# Reshaping a Nanobody Against a Microsporidian dUTPase

The target is deoxyuridine 5'-triphosphate nucleotidohydrolase from Microsporidia, possibly a single domain of it.

Target sequence: MTVSEIRVRKINPRAKIPKRQSEGAAGYDIHSVESGRIPPNGRKSVRTGLAWDVPQSVVGLVFGRSGLALRNWIEVVETCVHPGEDKELVITLVNNGREVFEYEESSRIAQLVFVPVLSCEIDLVESLDLTERGCLGFGSTGMK

Starting nanobody, 112 residues, numbered sequentially: EVQLVESGGGLVQAGGSLRLSCVASGIIIRDLAMAWYRQPPGNERDWVATIRGSNTAYADSVKGRFTVSRDNAKNTLYLQMNSLEPEDTATYYCWDTENDIWGQGTLVTVSS

Computed backbone of the complex, before any changes:
């Protein structure tokens, strides 16, 4: 299945529409719609002003930006954008550094990557048959 | 309604001690990242200390003299200030870093 578009809605008119970080990059820059500061050991939920309409076969994964992690010791609390959600994407940042981290409106605070997902049934079994190619699936009395 | 109310400020001689309190209502601070800031006269607010869980962090200018703590049963954040110096004179603010909620501040004046 090929997904050619993902819809996004501005909740705040000042929100920035994400763009790819560069040609061929998997991630889209996510911007703050507000300014703020996070002291050492502080935690802050940062608004993006955007709500996403993600197809059922896709999930949006939110990651930190490597520059923020390496230079500023800023960690993004893991979050996902699921299909069927109609709420503002909020990015939670933790400052693990020793200095106050300041960000401005339109600062790039995270990246968003869309990935395809599988819907799998989970089958609870008593044991896994490792004497046959154990990766053949569950309930696999070894059979197809 | 969420409120943070600081108290415990006042006039103190250099070398003295004070303990500031910040009582929270409308939120439970146990699992929040809470901070103290101070605003010296005519200056911007400066970070003083942060507590998140059992982890604490301090600005270099107060390290070793100030201690941030929390009483979860009273939903209260504390700042114990020892060996106070005239440069510590400021209005001290309690801040919920996660929800961006500030108290109204309490004035500390350290006389030489």
């Amino acid at each position: 299945m090929t997904v050619s578009e993902i819809r996004v809605r501005k909740i705040n008119p000042r929100a920035k529409i994400p763009k790819r970080q560069s040609e061929g990059a998997a991630g889209y820059d996510i911007h703050s719609v507000e300014s703020g500061r996070i002291p050492p050991n502080g935690r802050k939920s940062v608004r993006t002003g955007l709500a996403w309409d993600v197809p059922q076969s896709v999930v949006g994964l939110v990651f930190g930006r490597s520059g923020l992690a390496l230079r500023n010791w800023i960690e993004v609390v893991e979050t996902c954008v699921h299909p069927g959600e109609d709420k503002e994407l909020v990015i939670t940042l933790v400052n693990n550094g020793r200095e106050v981290f300041e960000y401005e409106e339109s600062s790039r605070i995270a990246q968003l990557v869309f990935v395809p997902v599988l819907s799998c049934e989970i089958d609870l079994v008593e044991s896994l048959d490792l004497t046959e190619r154990g990766c053949l699936g569950f309930g696999s009395t070894g059979m197809k | 309604e969420v409120q943070l109310v600081e108290s415990g400020g006042g006039l103190v001689q250099a070398g003295g001690s004070l303990r500031l309190s910040c009582v929270a209502s409308g939120i439970i601070i146990r699992d929040l990242a809470m901070a103290w800031y101070r605003q010296p006269p005519g200056n911007e607010r400066d970070w003083v200390a942060t507590i998140r869980g059992s982890n604490t962090a301090y600005a270099d200018s107060v390290k070793g003299r100030f201690t941030v703590s929390r009483d979860n049963a009273k939903n209260t954040l504390y700042l114990q200030m020892n060996s106070l110096e005239p440069e510590d004179t400021a209005t001290y603010y309690c801040w919920d870093t996660e929800n961006d909620i500030w108290g109204q501040g309490t004035l500390v004046t350290v006389s030489s």

Every structure and every binding outcome below is computed, not measured, and any of them may be mistaken.

## 1. D31M + T97M

The first trial puts methionine at two binder positions, Asp31 in CDR1 and Thr97 in CDR3. In the model, the variant D31M + T97M behaves as a compromised binder, so the starting design remains the current lead. Neither version has a pose reliable enough to name contacts. The edit removes a negative charge at position 31 and a small hydroxyl-bearing side chain at 97, putting a long, flexible, nonpolar one in each place. Losing the charge may matter, but the two changes cannot be separated here.

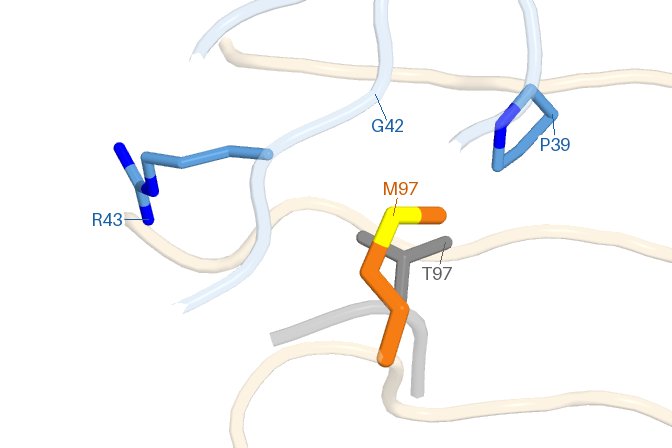
Close-up of T97M, with the old side chain in gray, the new one in orange and the target's Pro39, Gly42 and Arg43 in blue. These views use one predicted model apiece and draw its polar contacts as dashes; only those that persist from model to model count as bonds in the text.

## 2. E98P + D100S

This trial edits two acidic CDR3 residues of the binder: Glu98 becomes proline and Asp100 becomes serine. E98P + D100S yields a binder that is predicted to grip the target less firmly than the current lead, and it is set aside. The placement of both designs stays uncertain, so no contact can be blamed. Both edits delete a negative charge, and proline also stiffens the backbone and takes away its N–H group. A plausible inference is that this loop benefits from its acidic character, though the pair leaves open which position matters more.

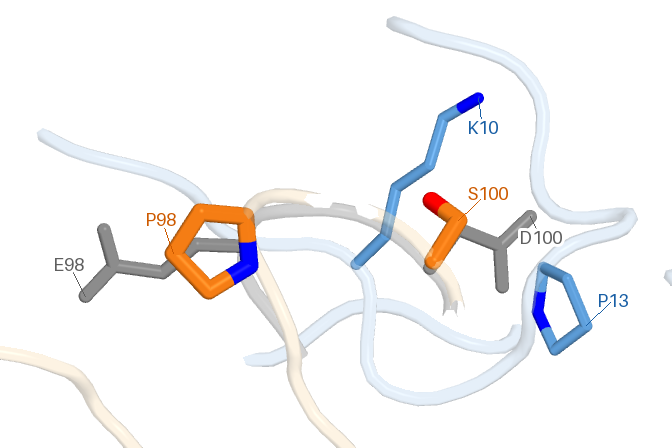
Close-up of E98P + D100S, with the old binder laid onto the new pose and the target's Lys10 and Pro13 drawn.

## 3. A33Y + T97G

Here the binder's Ala33, in CDR1, becomes tyrosine, while Thr97, in CDR3, becomes glycine. If the current lead takes on A33Y + T97G, its engagement with the target will likely be impaired; the starting design stays in place. One edit adds a large aromatic ring and the other strips a side chain down to hydrogen. The likely trouble is a mismatch of size, too much bulk at 33 or too little at 97, but without a dependable pose this remains a guess.

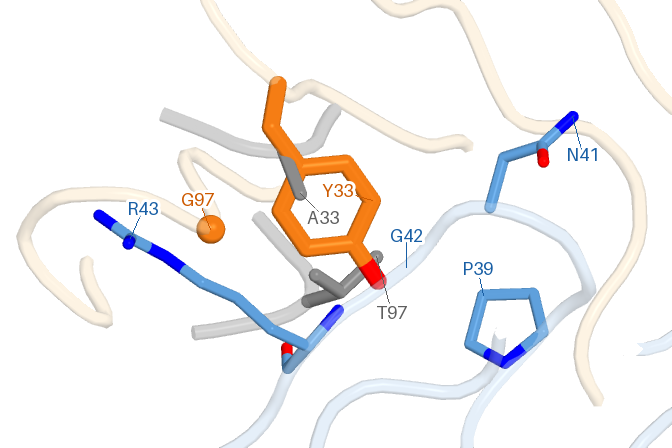
Close-up of A33Y + T97G, with the target's Pro39, Asn41, Gly42 and Arg43 drawn.

## 4. W95P

A single edit replaces the binder's Trp95, at the start of CDR3, with proline. The variant W95P is modelled as a compromised binder, and the current lead is unchanged. The contacts are unresolved before and after. Tryptophan offers a broad aromatic surface, whereas proline is small and restricts the backbone. Because this edit stands alone, the predicted loss belongs to it, and the rigid ring of proline at the base of the loop is a reasonable suspect.

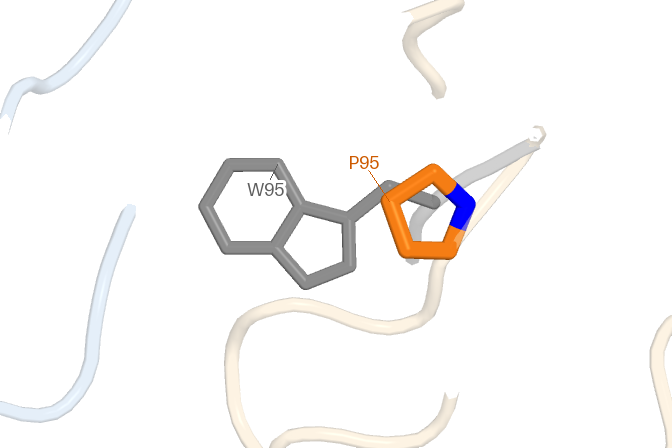
Close-up of W95P, with the old binder laid onto the new pose; no target residue lies close enough to be drawn.

## 5. T50P

The next edit places proline at Thr50, in the binder's CDR2. T50P yields a binder that, by prediction, grips the target less firmly than the current lead, and it goes no further. Again no trustworthy contacts are available for either version. Proline lacks both threonine's hydroxyl and a backbone N–H, so it gives up two ways of forming hydrogen bonds. That loss may explain the result, which can be assigned to this position alone.

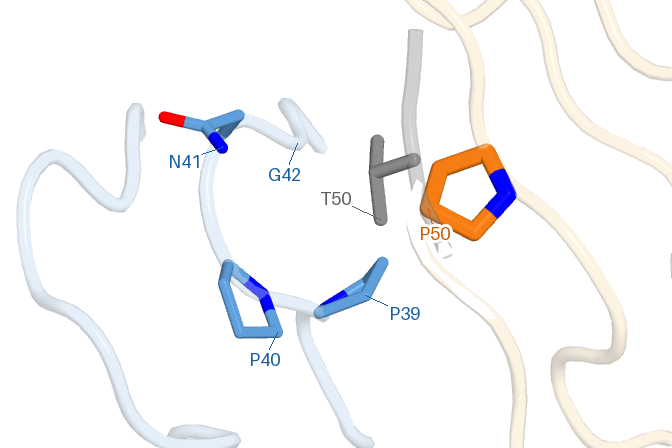
Close-up of T50P, with the target's Pro39, Pro40, Asn41 and Gly42 drawn.

## 6. A33D + T50D

Two aspartates enter the binder together, one at Ala33 in CDR1 and one at Thr50 in CDR2. If the current lead takes on A33D + T50D, its engagement with the target will likely be impaired, and the starting design is kept once more. The pose is still too uncertain to say what either residue touches. Each aspartate brings a charge that must be paid for in lost water contacts if it is buried without a partner. That cost is a possible cause, shared between two positions that this trial does not disentangle.

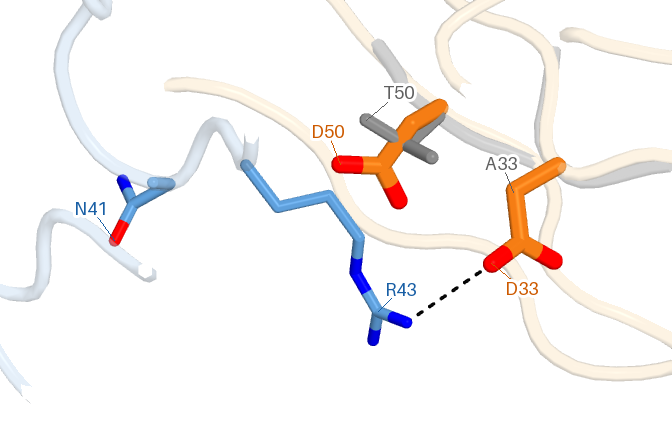
Close-up of A33D + T50D, with the old binder laid onto the new pose and the target's Asn41 and Arg43 drawn.

## 7. T97V

Thr97, in the binder's CDR3, becomes valine, with nothing else altered. The variant T97V behaves in the prediction as an improved binder and becomes the current lead. The old threonine had no dependable placement, but the new valine does: its side chain rests against the target's Pro39, and its backbone hydrogen-bonds to Lys44. Valine has nearly the shape of threonine with a methyl group in place of the hydroxyl. The gain probably reflects a better match between a compact nonpolar side chain and the nonpolar ring of Pro39.

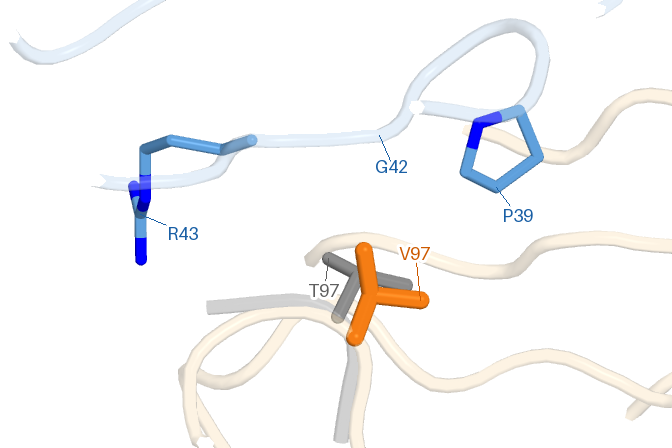
Close-up of T97V, with the target's Pro39, Gly42 and Arg43 drawn.

## 8. A57I + W95Q

This trial enlarges the binder's Ala57, in CDR2, to isoleucine and exchanges Trp95, in CDR3, for glutamine. A57I + W95Q yields a binder predicted to grip the target more firmly than the current lead, and both edits are carried forward. Ala57 sat against the target's Pro40; Ile57 lies against Asn41 instead. Trp95 covered Arg37 and Pro39, while Gln95 only grazes Pro39. Elsewhere the binder gains a backbone hydrogen bond from Thr50 to Asn41, a hydrogen bond from Asn55 to Asn41, and a backbone hydrogen bond from Tyr58 to Arg98. These new bonds may outweigh the lost tryptophan surface, but the credit belongs to the pair.

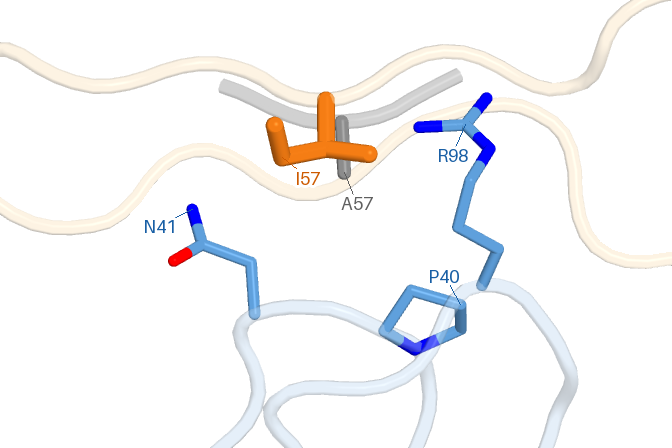
Close-up of A57I, with the target's Pro40, Asn41 and Arg98 drawn.

## 9. I51W + Y58D

Both edits fall in the binder's CDR2: Ile51 becomes tryptophan and Tyr58 becomes aspartate. If the current lead takes on I51W + Y58D, its engagement with the target will likely be preserved, with no clear difference either way, so the lead stays as it is. Position 51 makes only slight contact with the target's Asn41 before and after, despite the larger ring. Tyr58 loses its backbone hydrogen bond to Arg98, and Asp58 finds no lasting contact; the bond from Asn55 to Asn41 disappears too. The contacts alone would suggest a decline, and they do not explain why none is predicted.

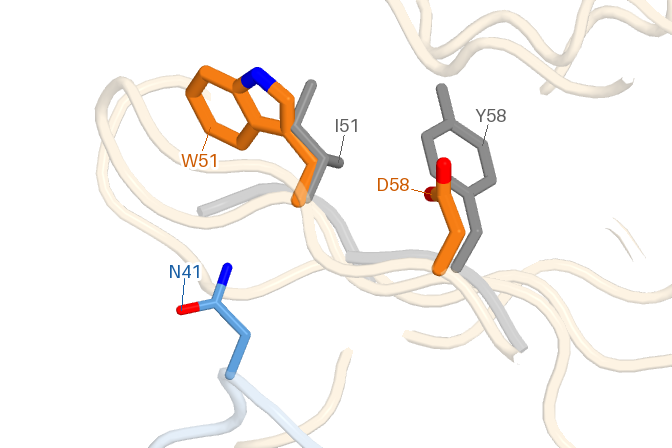
Close-up of I51W + Y58D, with the target's Asn41 drawn.

## 10. I57Q + D100R

Now the binder's Ile57, in CDR2, becomes glutamine, and Asp100, in CDR3, becomes arginine. The variant I57Q + D100R is modelled as a severely compromised binder and is not adopted. In the lead, Ile57 lies against the target's Asn41, and Asp100 just reaches Lys44. The variant has no dependable pose, so its replacement contacts are unknown. Reversing the charge near positively charged Lys44 is likely to be unfavorable, although the change at 57 may be equally responsible.

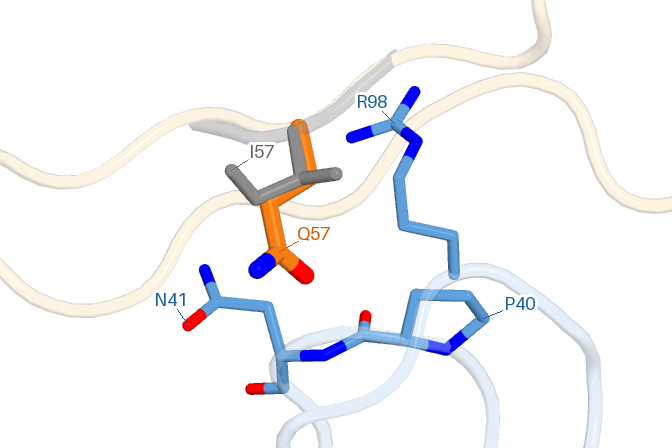
Close-up of I57Q, with the variant laid onto the earlier design's pose and the target's Pro40, Asn41 and Arg98 drawn.

## 11. R52S + I57N

Two CDR2 residues of the binder change together, Arg52 to serine and Ile57 to asparagine. R52S + I57N yields a binder predicted to grip the target far less firmly than the current lead, which is retained. Arg52's side chain hydrogen-bonds to the backbone of the target's Asn41, and Ile57 packs against that same residue. Serine is much shorter than arginine and probably cannot span the same distance. Once the edits are made, the model offers no reliable placement, and the two losses cannot be weighed separately.

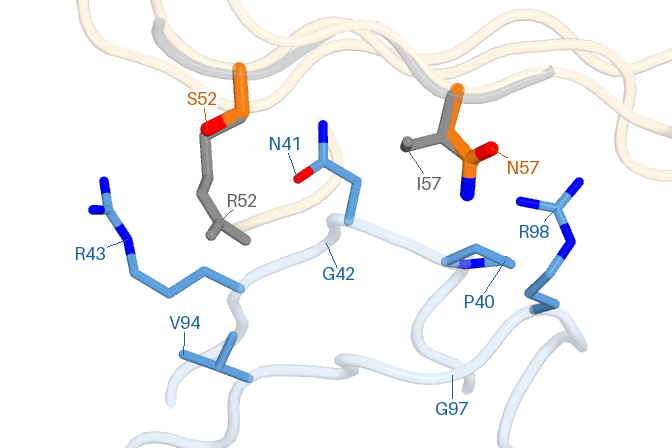
Close-up of R52S + I57N, with the variant laid onto the earlier design's pose and target residues including Asn41, Arg43 and Arg98 drawn.

## 12. T50Q

One edit lengthens the binder's Thr50, in CDR2, to glutamine. If the current lead takes on T50Q, its engagement with the target will likely be badly impaired, and the edit is dropped. Thr50 does several things at once: its side chain hydrogen-bonds to the backbone of the target's Pro40, its backbone bonds to Asn41, and it packs against Asn41. Glutamine can also hydrogen-bond, so polarity alone is not enough. Its extra length probably does not fit where threonine does, and the variant's pose is no longer dependable.

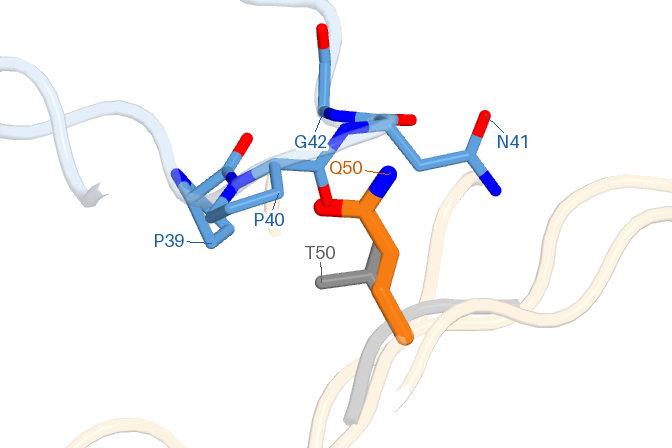
Close-up of T50Q, with the variant laid onto the earlier design's pose and the target's Pro39, Pro40, Asn41 and Gly42 drawn.

## 13. R52E + D100Y

In this trial the binder's Arg52, in CDR2, becomes glutamate, and Asp100, in CDR3, becomes tyrosine. The variant R52E + D100Y behaves, by prediction, as a severely compromised binder, leaving the current lead untouched. Arg52 supplies a side-chain hydrogen bond to the backbone of the target's Asn41, and Asp100 has a light contact with Lys44. Glutamate cannot offer the N–H groups that arginine does, which may cost the first of these. The joint edit hides how much each position contributes, and the new contacts cannot be read.

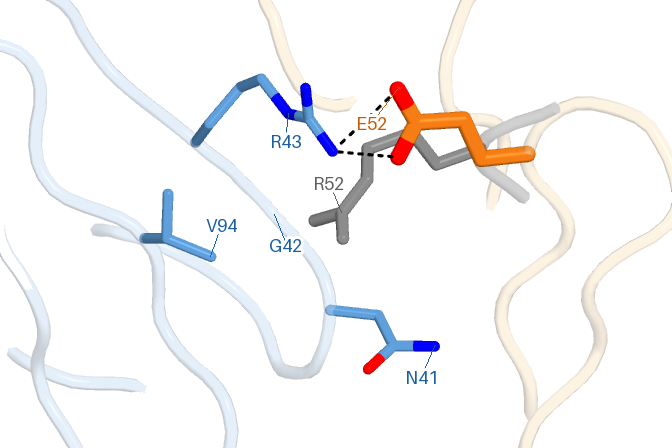
Close-up of R52E, with the target's Asn41, Gly42, Arg43 and Val94 drawn.

## 14. T50L + V97Q

Here the binder's Thr50, in CDR2, becomes leucine, and Val97, in CDR3, becomes glutamine. T50L + V97Q yields a binder expected to grip the target far less firmly than the current lead, and neither edit is kept. Thr50 bonds to the target's Pro40 and Asn41, and Val97 packs on Pro39. The edits make the polar position nonpolar and the nonpolar position polar, so each probably mismatches its surroundings. No reliable pose survives to show which mismatch costs more.

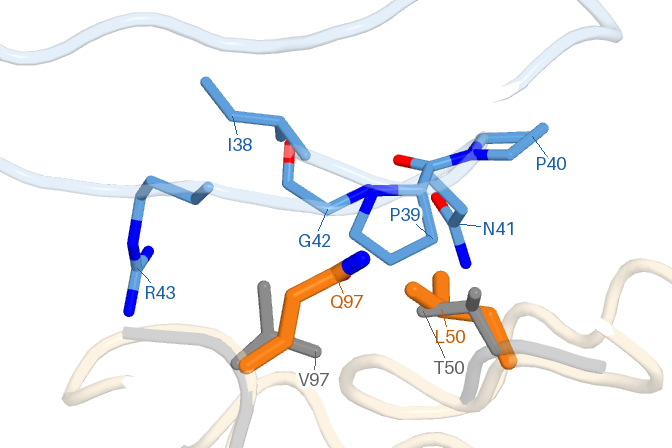
Close-up of T50L + V97Q, with the variant laid onto the earlier design's pose and target residues including Pro39, Pro40 and Asn41 drawn.

## 15. M34I + Y58L

The binder's Met34, in CDR1, becomes isoleucine, and Tyr58, in CDR2, becomes leucine. If the current lead takes on M34I + Y58L, its engagement with the target will likely be enhanced, and the pair is carried forward as the new lead. Position 34 has no lasting contact with the target in either version. Position 58 keeps its hydrogen bond to Arg98, which comes from the backbone and so does not need tyrosine's ring or hydroxyl. The listed contacts therefore do not account for the gain, nor do they say which edit brings it.

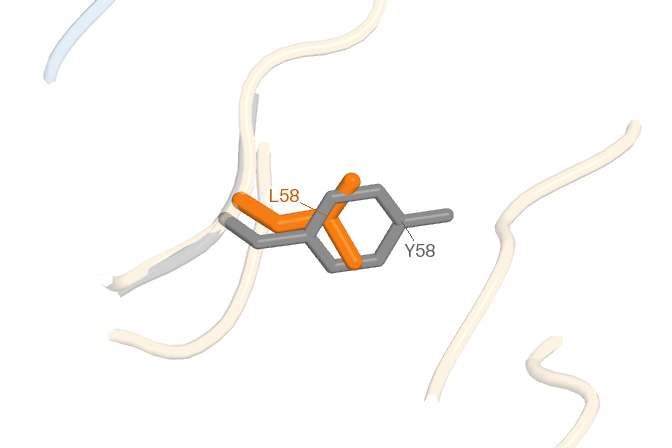
Close-up of Y58L; no target residue lies close enough to be drawn.

## 16. T50V + I57Y

Two CDR2 positions of the binder change, Thr50 to valine and Ile57 to tyrosine. The variant T50V + I57Y is predicted to behave as a severely compromised binder, and the current lead stands. Valine is almost the same size as threonine but has no hydroxyl, so it cannot make the side-chain hydrogen bond to the backbone of the target's Pro40. That is a likely part of the loss. Tyrosine's bulk where Ile57 packed on Asn41 may be another, and the uncertain pose does not separate them.

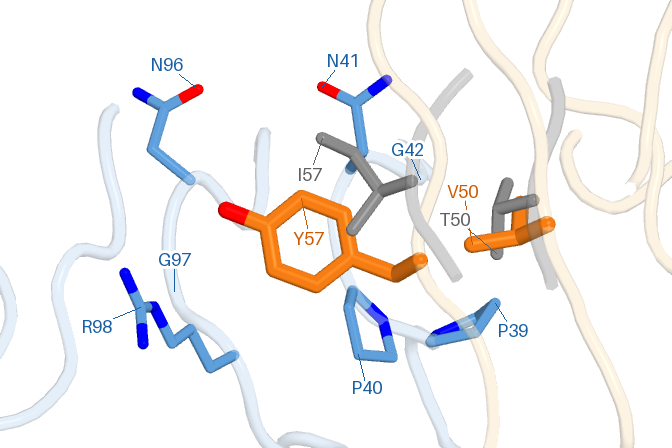
Close-up of T50V + I57Y, with target residues including Pro40, Asn41 and Arg98 drawn.

## 17. R52K

A lone edit turns the binder's Arg52, in CDR2, into lysine, keeping the positive charge. R52K yields a binder that, in the model, grips the target far less firmly than the current lead, so arginine stays. Arg52 hydrogen-bonds through its side chain to both the backbone and the side chain of the target's Asn41, even though it sits near the like-charged Arg43. Lysine brings the same charge but fewer N–H groups on a differently shaped end. Arginine's value here is thus probably in its hydrogen bonding rather than its charge.

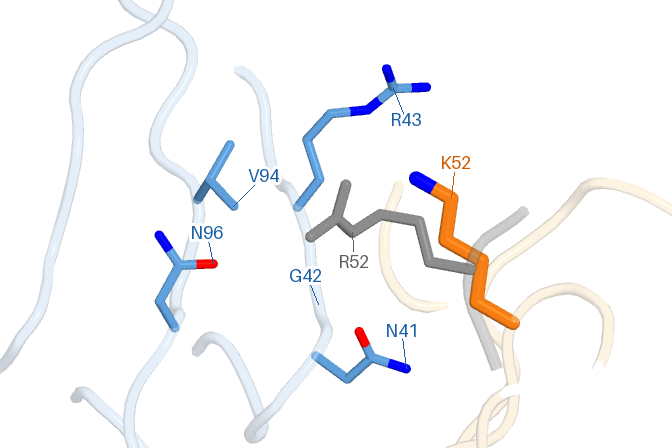
Close-up of R52K, with target residues including Asn41, Arg43 and Asn96 drawn.

## 18. T50I + D100E

The last trial changes the binder's Thr50, in CDR2, to isoleucine and Asp100, in CDR3, to glutamate. If the current lead takes on T50I + D100E, its engagement with the target will likely be severely impaired, and the edits are rejected. Isoleucine lacks the hydroxyl that ties Thr50 to the backbone of the target's Pro40, a probable source of the loss. Glutamate preserves the charge of Asp100, which only brushes Lys44, but adds length. With no trustworthy pose for the variant, its share stays unknown.

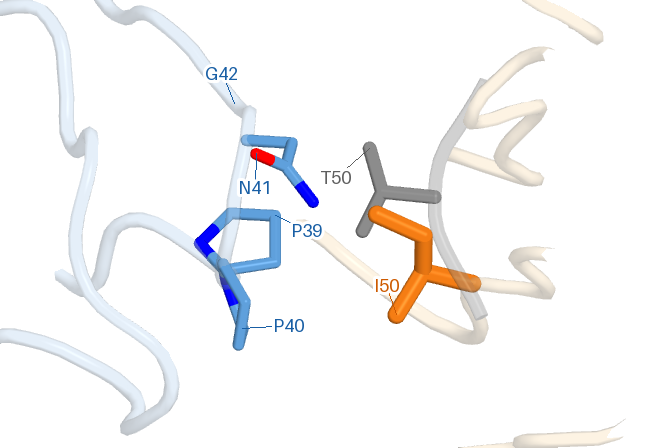
Close-up of T50I, with the target's Pro39, Pro40, Asn41 and Gly42 drawn.

## What this target wants from a binder

The best design overall is the one from trial 15, carrying T97V, A57I, W95Q, M34I and Y58L. It is predicted to be far better than the start, with moderate confidence in its interface.

Final sequence: EVQLVESGGGLVQAGGSLRLSCVASGIIIRDLAIAWYRQPPGNERDWVATIRGSNTILADSVKGRFTVSRDNAKNTLYLQMNSLEPEDTATYYCQDVENDIWGQGTLVTVSS

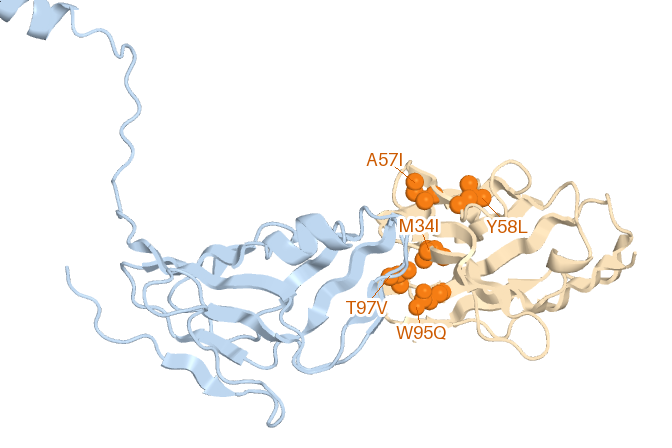
The whole final complex, with the target in pale blue, the binder in pale orange and the side chains that differ from the start as orange spheres.

The predictions favor a binder whose CDR2 closes around the target's Pro40 and Asn41. Position 50 wants threonine, small and hydroxyl-bearing: proline and glutamine each fail alone, and aspartate, leucine, valine and isoleucine fail in pairs. Position 52 wants arginine for its hydrogen bonds to Asn41; even lysine is a poor substitute. Position 57 seems to suit isoleucine, since glutamine, asparagine and tyrosine all accompany large predicted losses, though never alone.

In CDR3, position 97 favors a compact nonpolar side chain against the target's Pro39. Valine's benefit is isolated; the failures of methionine, glycine and glutamine are not. Glu98 is worth keeping, as it hydrogen-bonds to Ser45 through its side chain and to Lys44 through its backbone. Asp100 is best left alone, but every edit there came with another. At position 95, proline is to be avoided, while glutamine is acceptable alongside A57I.

Framework residues help too: Trp47 packs on Pro39, Pro40 and Val100, and Asp60 forms a salt bridge with Arg98. Asp31, Asn55 and Leu58 contribute through their backbones, so the side chain at 58 has some freedom. Ala33 lies against Gly42, where small size is probably useful. Above all, the predictions advise against spending Thr50 or Arg52 to gain something elsewhere.